The target was a PAS domain S-box protein from Neobacillus.

Target sequence: MVSNIGQARIKKRELLEVFIKEFTKNNNSLLESQDSIFVIEFNGYLIFLNQTCTSLSGYTAEEAQTLSFLKLVSLDDIDKVYNHFLKTVEGNIQCFDCEIINKNGQRIEIHITKTPIIVDGEFVGVLAKANNQSKR

Starting minibinder sequence: SRRREILRILARLVREAARRGIAPYPAQAIIFDDLEDEEVVRVLTRATGQPVVGIRREPGRPPVLVYAPRQ

Backbone model:
């Protein structure tokens, strides 16, 4: 059982990494935008962040690879954000607002769109785009 | 306490994932770094009915749940 589960997760991770390479190759202007772009793998961990995302969150890309996407979400919003993630896992694009707390403890309002990443009919992760609304 | 609130949230998230037929998300259980592994294991086992027997942690890698075999 453990080895079979481990093999399936390794395959999903590899498929997602291929997707990320192709996405970054084909979408340079989007990745250099003022919007935070990040990818959540199927277990909920951050696997890719663009520079805007690392600047907003305060975490380097290396630090972020050990974090769940829920780590940054305020406790008041965790239920909402998690339920949106579950709907994204089911194949539905989700748009919503939530509050995050960055590494420095600053509360930041974001608007976020989550899009499922499906490869070979399998959900492998979430592509997310967020913009900072607190500047208003 | 804050710990108890976090544990209640964790239990609720795991039960909701189970209701939707989605495997429990080990990342959600582990994002609350100030919880003891025994607390996390207990909450996940109770919430899903599938025994979680441990959490494997490696530096620089996400934690991984270790499940008991199913029949």
């Amino acid at each position: 059982m453990v080895s079979n589960i481990g093999q399936a997760r390794i395959k999903k991770r590899e498929l997602l990494e291929v997707f990320i390479k192709e996405f970054t190759k084909n979408n340079n202007s989007l990745l250099e935008s003022q919007d935070s772009i990040f990818v959540i793998e199927f277990n909920g961990y951050l696997i890719f962040l663009n520079q805007t995302c690392t600047s907003l969150s305060g975490y380097t890309a290396e630090e972020a690879q050990t974090l769940s996407f829920l780590k940054l979400v305020s406790l008041d919003d965790i239920d909402k954000v998690y339920n949106h993630f579950l709907k994204t896992v089911e194949g539905n694009i989700q748009c919503f607002d939530c509050e995050i707390i960055n590494k420095n403890g600053q509360r930041i309002e974001i608007h976020i769109t989550k899009t499922p990443i499906i490869v070979d009919g399998e959900f492998v992760g979430v592509l997310a785009k967020a913009n900072n609304q607190s500047k208003r | 306490s804050r710990r108890r609130e976090i544990l209640r949230i964790l239990a609720r998230l795991v039960r909701e994932a189970a209701r939707r037929g989605i495997a429990p998300y080990p990342a959600q259980a582990i994002i609350f770094d100030d919880l003891e592994d025994e607390e996390v294991v207990r909450v996940l086992t109770r919430a899903t009915g599938q025994p979680v027997v441990g959490i494997r942690r490696e530096p620089g890698r996400p934690p991984v749940l270790v499940y008991a075999p199913r029949q």

Every structure and binding outcome here came from computation, and none was measured.

## Variant 1

With E16A, A17S and Y25I, the binder was predicted to bind more tightly than the starting sequence. In its first helix, Ala16 gave up the packing of glutamate against target Leu86, while Ser17 replaced a nonpolar contact with a hydrogen bond to target Tyr82. In the following loop, Ile25 kept target Asn43 and traded Phe42 for Tyr82 and Phe85, aromatic rings that plausibly suited its branched hydrocarbon. All three mutations were carried forward.

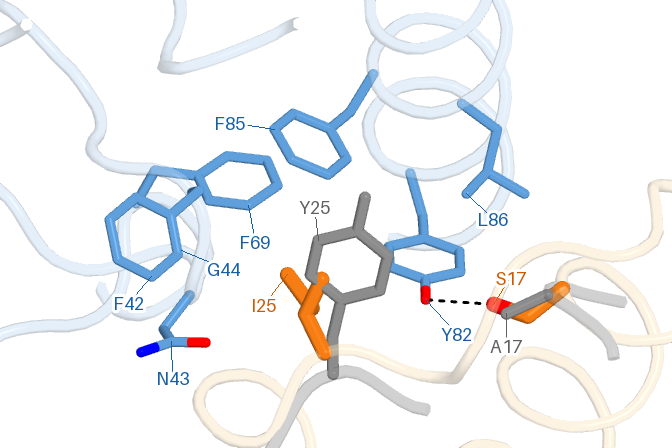
Y25I and A17S near target Asn43, Tyr82 and Phe85, with old side chains gray, new ones orange and target residues blue. Here and below, any dashes link polar atoms that lie close in one sampled model; a bond that most other predictions lack is treated as absent in the text.

## Variant 2

E5R and P26A together scored above the parent sequence and were kept. Binder Glu5 had made no lasting contact, but arginine packed on target Leu75 and formed a salt bridge with Asp76, so the charge reversal probably suited this acidic spot. In the binder's second helix, position 26 moved from target Asn43 to Phe85. The pose shifted, bringing binder Ile6 and Ile9 onto target Leu75.

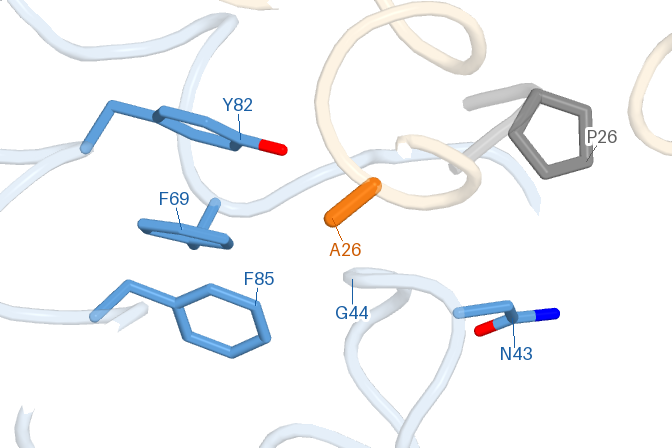
P26A near target Asn43 and Phe85, with the old binder superimposed on the new pose.

## Variant 3

Predicted binding was weaker with I22L and P63A, both in binder loops. Ile22 had lain against target Leu86, Val89 and Glu90, whereas leucine reached only Val89. Position 63 merely grazed target Tyr45 before and after. These modest changes did not clearly explain the result.

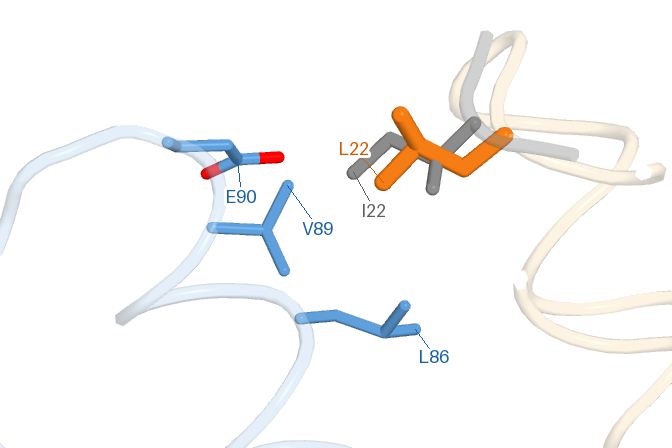
I22L beside target Leu86, Val89 and Glu90.

## Variant 4

The loop mutations P24T and D33Y brought a large predicted loss, and the complex could no longer be modelled with confidence. Binder Pro24 had only brushed target Tyr82, but Asp33 had formed a salt bridge with target Lys71. Removing that charge may have mattered, as may losing proline's rigidity.

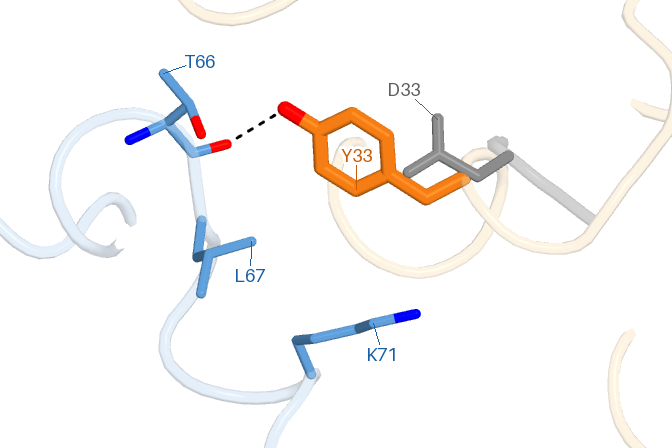
D33Y near target Thr66, Leu67 and Lys71.

## Variant 5

A variant carrying R5L and I25P came out behind in the prediction. Binder Leu5 kept neither the salt bridge to target Asp76 nor the packing on Leu75, and binder Ile9 came away from target Leu75 and Ile78. Pro25 still met target Asn43, as isoleucine had. The first helix seemed to have lost an anchor, though proline could also have strained the loop.

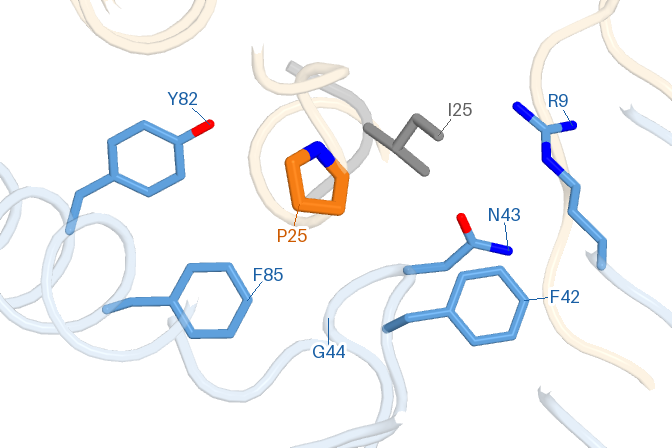
I25P near target Asn43, Tyr82 and Phe85.

## Variant 6

L13K and I30F were predicted to make binding much weaker. In the first helix, binder Leu13 had nestled against target Ile78, Asp79 and Tyr82. Lysine gained a salt bridge to Asp79 and a hydrogen bond to Asn83, but left Ile78. Binder Phe30 extended beyond target Leu70 to Ile78 and Tyr82, and the pose moved. The new contacts may not have repaid the cost of placing charge and bulk in this largely nonpolar patch.

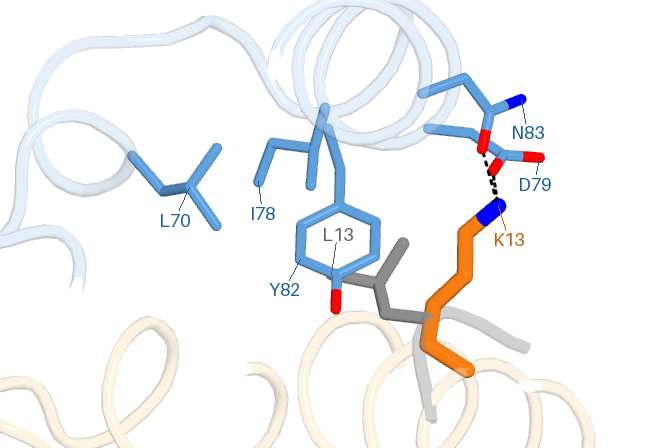
L13K among target Ile78, Asp79, Tyr82 and Asn83.

## Variant 7

With S17Q and A26E, the binder scored far below the parent sequence and had no reliable pose. Binder Ser17 had hydrogen-bonded to target Tyr82, and Ala26 had rested on target Phe85. Longer polar side chains may not have fitted so close to those rings.

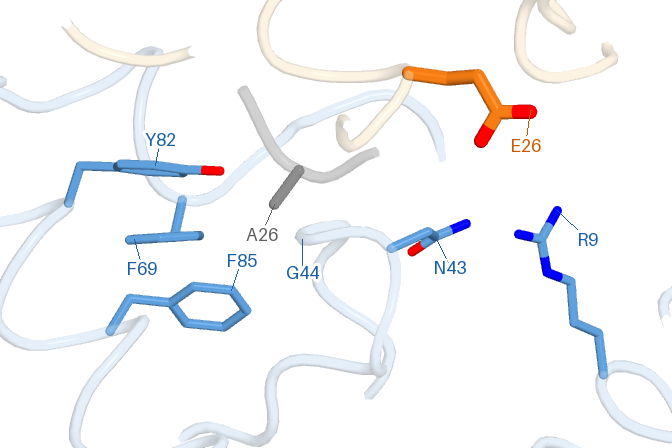
A26E near target Asn43, Tyr82 and Phe85, with the variant superimposed on the earlier pose.

## Variant 8

Q28L and I30S, both in the second helix, produced a predicted gain and joined the parent sequence. Binder Gln28 had lacked a consistent partner, whereas leucine packed on target Tyr82. Ser30 exchanged isoleucine's contact with target Leu70 for a hydrogen bond to Tyr45. Nearby, binder Ile25 settled onto target Tyr82 and Phe85, and Ala26 bonded backbone to backbone with target Asn43. The pair appeared to match nonpolar and polar groups to their surroundings.

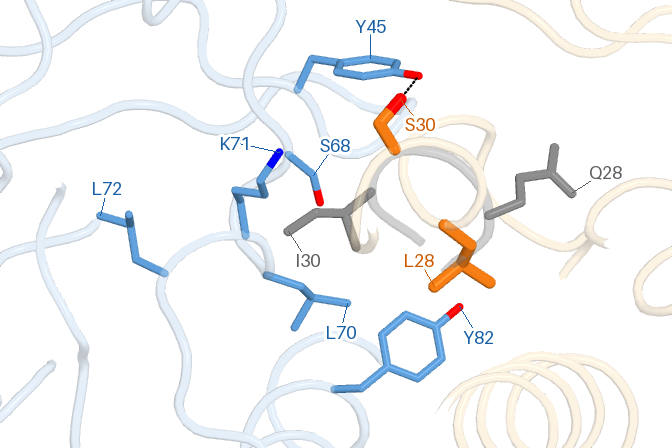
I30S and Q28L near target Tyr45, Leu70 and Tyr82.

## Variant 9

S17A, A27P and E38D left the binder far behind in the prediction. Binder Ala17 could not hydrogen-bond to target Tyr82. Binder Ala27 had lain along target Gly44, Tyr45 and Ser68, its backbone bonding to Asn43 and Ser68, but proline kept only the packing on Tyr45. Lacking an amide hydrogen, it plausibly disrupted this close backbone fit. Binder position 38, in the third helix, had no regular partner either way.

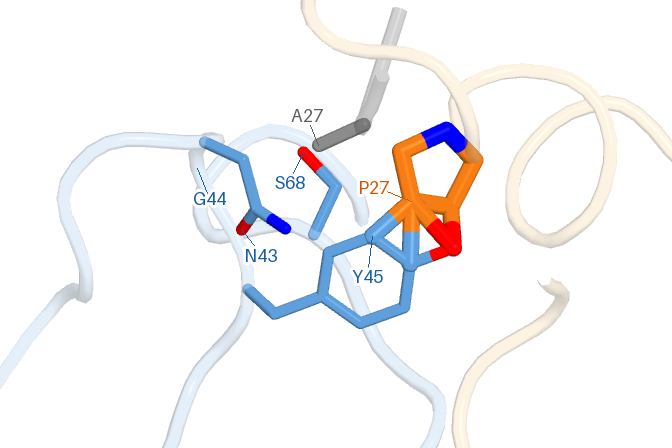
A27P against target Asn43, Gly44, Tyr45 and Ser68.

## Variant 10

The loop mutations I22Y and G60S scored well below the parent sequence. Binder Tyr22 left target Leu86 and Glu90, kept Val89, and reached Phe85 and the backbone of Phe42. Meanwhile, binder Ile25 lost target Asn43, suggesting that the large ring had displaced the loop. Binder position 60 remained a marginal neighbour of target Thr66.

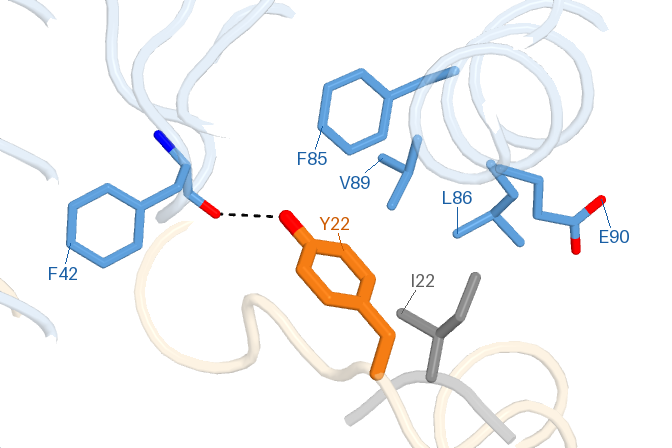
I22Y near target Phe42, Phe85 and Val89.

## Variant 11

Predicted binding was stronger with I22V, A23E and Q50R, and these loop mutations were retained. Binder Val22 only skimmed target Leu86, giving up isoleucine's broader packing, and positions 23 and 50 had no stable target contact before or after. Elsewhere, binder Ile6, Ile9 and Ala16 gained target Leu75, Ile78 and Tyr82, respectively. The benefit may have been indirect, through better seating of the first helix.

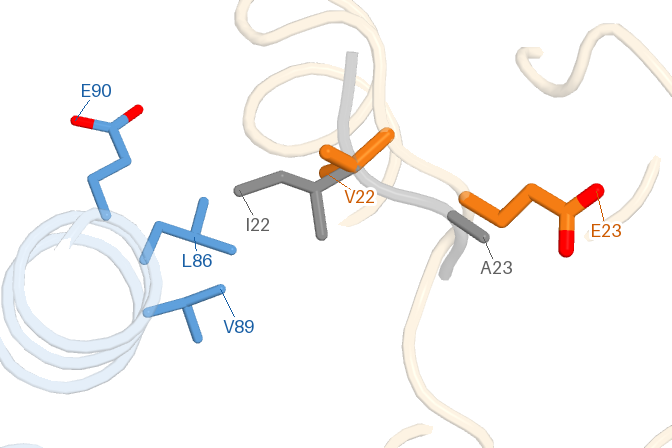
I22V and A23E near target Leu86, Val89 and Glu90.

## Variant 12

The binder was predicted to bind far more weakly with S17W, P24W and L28W, and no trustworthy pose emerged. All three original residues had bordered target Tyr82, with Ser17 hydrogen-bonding, Pro24 just touching and Leu28 packing. There was probably too little room for so much tryptophan around that ring.

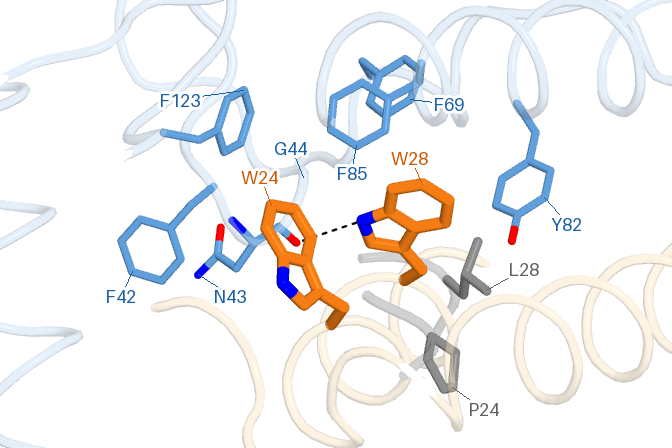
L28W and P24W near target Phe69, Tyr82 and Phe85.

## Variant 13

L28H and S30L came out far behind in the prediction. Binder His28 lost leucine's hold on target Tyr82, while Leu30 abandoned the hydrogen bond to target Tyr45 and packed on Ile78. The pose changed, and binder Ala16 and Ile25 also left Tyr82. The second helix seemed to prefer its nonpolar residue at 28 and its polar one at 30.

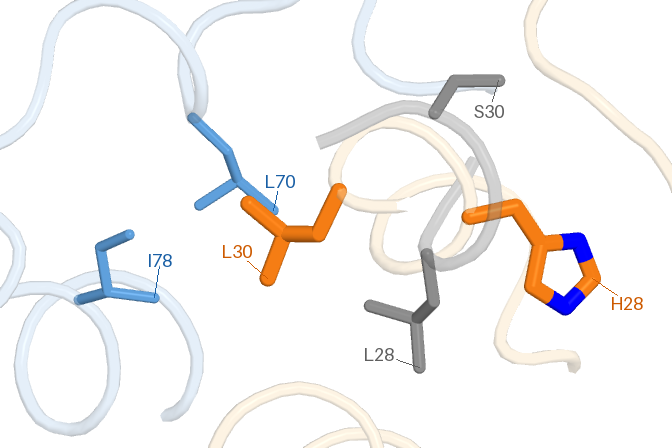
S30L and L28H near target Leu70 and Ile78, with the old binder superimposed on the new pose.

## Variant 14

A large predicted loss followed R5Q and R20V, at opposite ends of the first helix. Binder Gln5 scarcely reached target Leu75 and Asp76. Val20 packed on target Leu86, Val89 and Glu90 and removed a positive charge near Lys87, but could not keep arginine's salt bridge to Glu90. Without these charge pairs, the helix apparently slipped, and binder Ile9 and Leu13 left target Ile78.

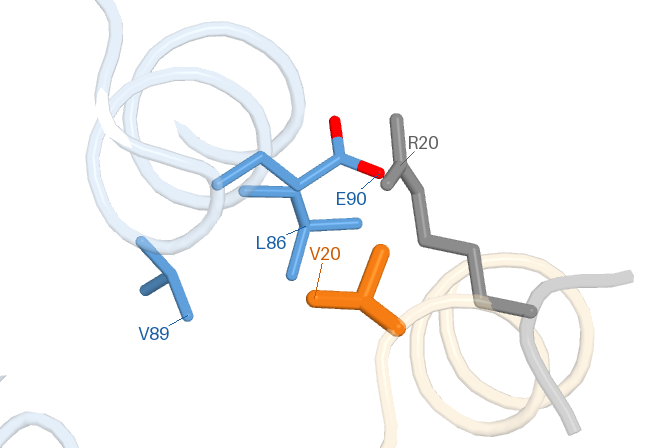
R20V beside target Leu86, Val89 and Glu90, with the old binder superimposed on the new pose.

## Variant 15

With I9V and L13D, predicted binding was much weaker and the binder could not be placed confidently. Binder Ile9 had covered target Leu75 and Ile78, and Leu13 had covered Ile78, Asp79 and Tyr82. Valine offered less reach, while aspartate likely set a negative charge against both nonpolar surface and target Asp79.

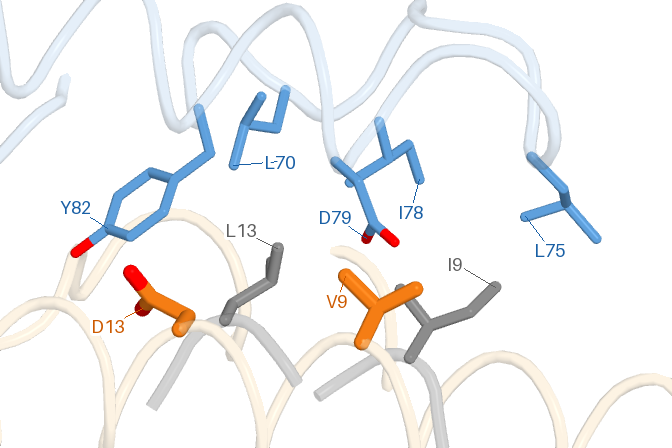
I9V and L13D near target Leu75, Ile78, Asp79 and Tyr82, with the variant superimposed on the earlier pose.

## Variant 16

R20K and P63E scored far below the parent sequence. Binder Lys20 preserved the packing on target Leu86 and the salt bridge to Glu90. In the binder's late loop, Glu63 still hydrogen-bonded to target Tyr45 but lost proline's packing there. Binder Ala27 and Ser30 also lost their hydrogen bonds to target Ser68 and Tyr45. The disturbance around Tyr45 seemed the likelier cause, although neither mutation was tested alone.

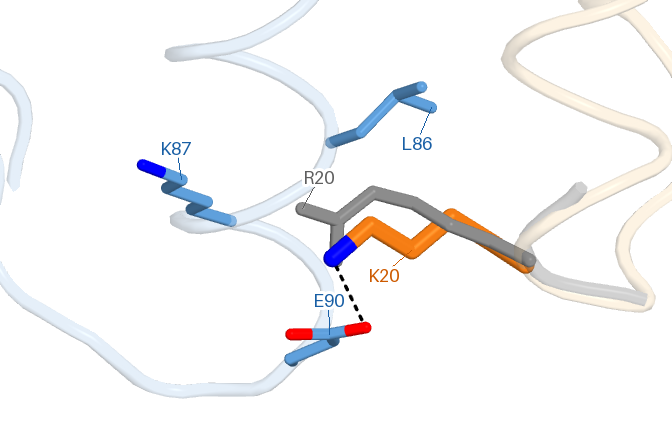
R20K beside target Leu86, Lys87 and Glu90.

## Variant 17

Together, I25A, L28M and R61Q were predicted to weaken binding greatly. Binder Ile25 had spanned target Asn43, Phe69, Tyr82 and Phe85, but alanine retained only Asn43. Met28 did not hold target Tyr82, and binder loop position 61 stayed peripheral. The pose shifted, plausibly because too little side chain remained against the target's aromatic rings.

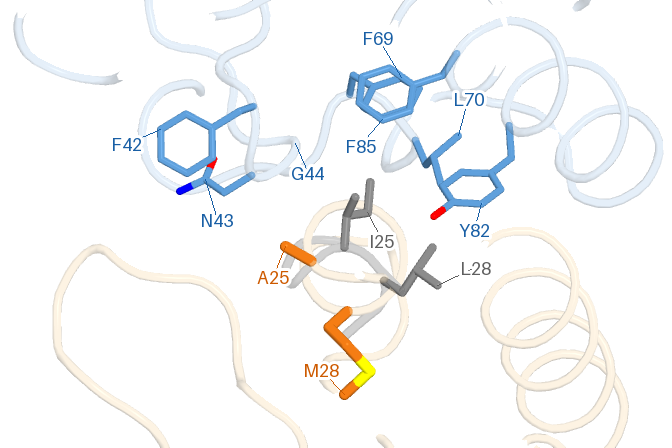
I25A and L28M near target Asn43, Phe69, Tyr82 and Phe85.

## Variant 18

L13F and L28T gave a large predicted loss. Binder Phe13 kept target Ile78 and Tyr82 but traded Asp79 for Leu70, while the shorter Thr28 hardly reached Tyr82. Binder Ala26 lost its backbone bond to target Asn43, and binder Arg56 and Arg61 approached target Arg9 and Arg13, respectively. Poorer fit and charge repulsion may both have contributed.

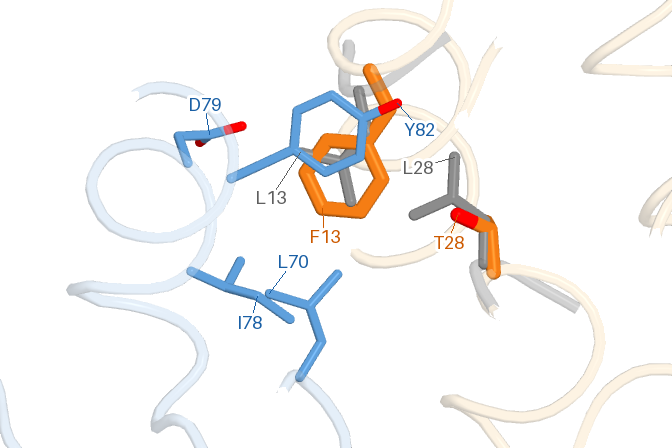
L13F and L28T near target Leu70, Ile78, Asp79 and Tyr82.

## The best design and its lessons

Variant 11 was the best overall, carrying forward the mutations of variants 1, 2 and 8. It was predicted to bind far more tightly than the starting sequence, with a confidently modelled interface.

Final sequence: SRRRRILRILARLVRASARRGVEPIAALASIFDDLEDEEVVRVLTRATGRPVVGIRREPGRPPVLVYAPRQ

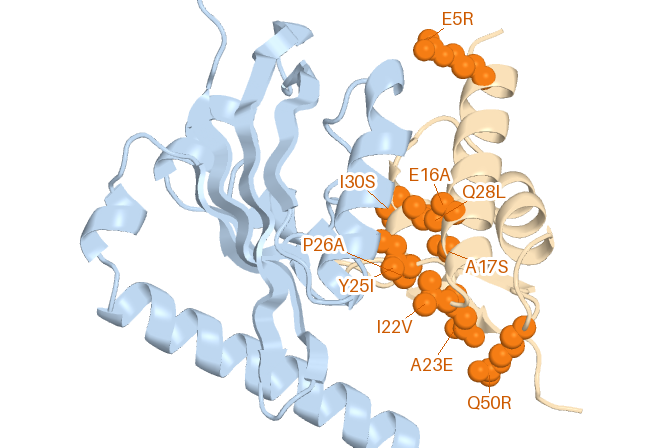
The final complex, with the target pale blue, the binder pale orange and side chains that differ from the start as orange spheres.

Mutations always came in groups, so preferences at single positions remained inferences. The predictions favored aliphatic binder side chains on the target's nonpolar surface: Ile6 and Ile9 at target Leu75, Leu13 at Ile78 and Tyr82, Ile25 among Phe69, Tyr82 and Phe85, and Leu28 on Tyr82. Complementary charges flanked this core, with binder Arg5, Arg12, Arg20 and Asp33 meeting target Asp76, Asp79, Glu90 and Lys71, respectively.

Small residues were favored where the chains came close. Binder Ser17 and Ser30 hydrogen-bonded to target Tyr82 and Tyr45, Ala26 and Ala27 let the backbone pair with the target loop around Asn43, and Pro63 packed on target Tyr45.

The predictions argued against charge at binder position 13, bulk at 17, 22 or 30, proline at 27, replacing Ile25 or Leu28 with shorter or polar residues, and giving up the flanking salt bridges.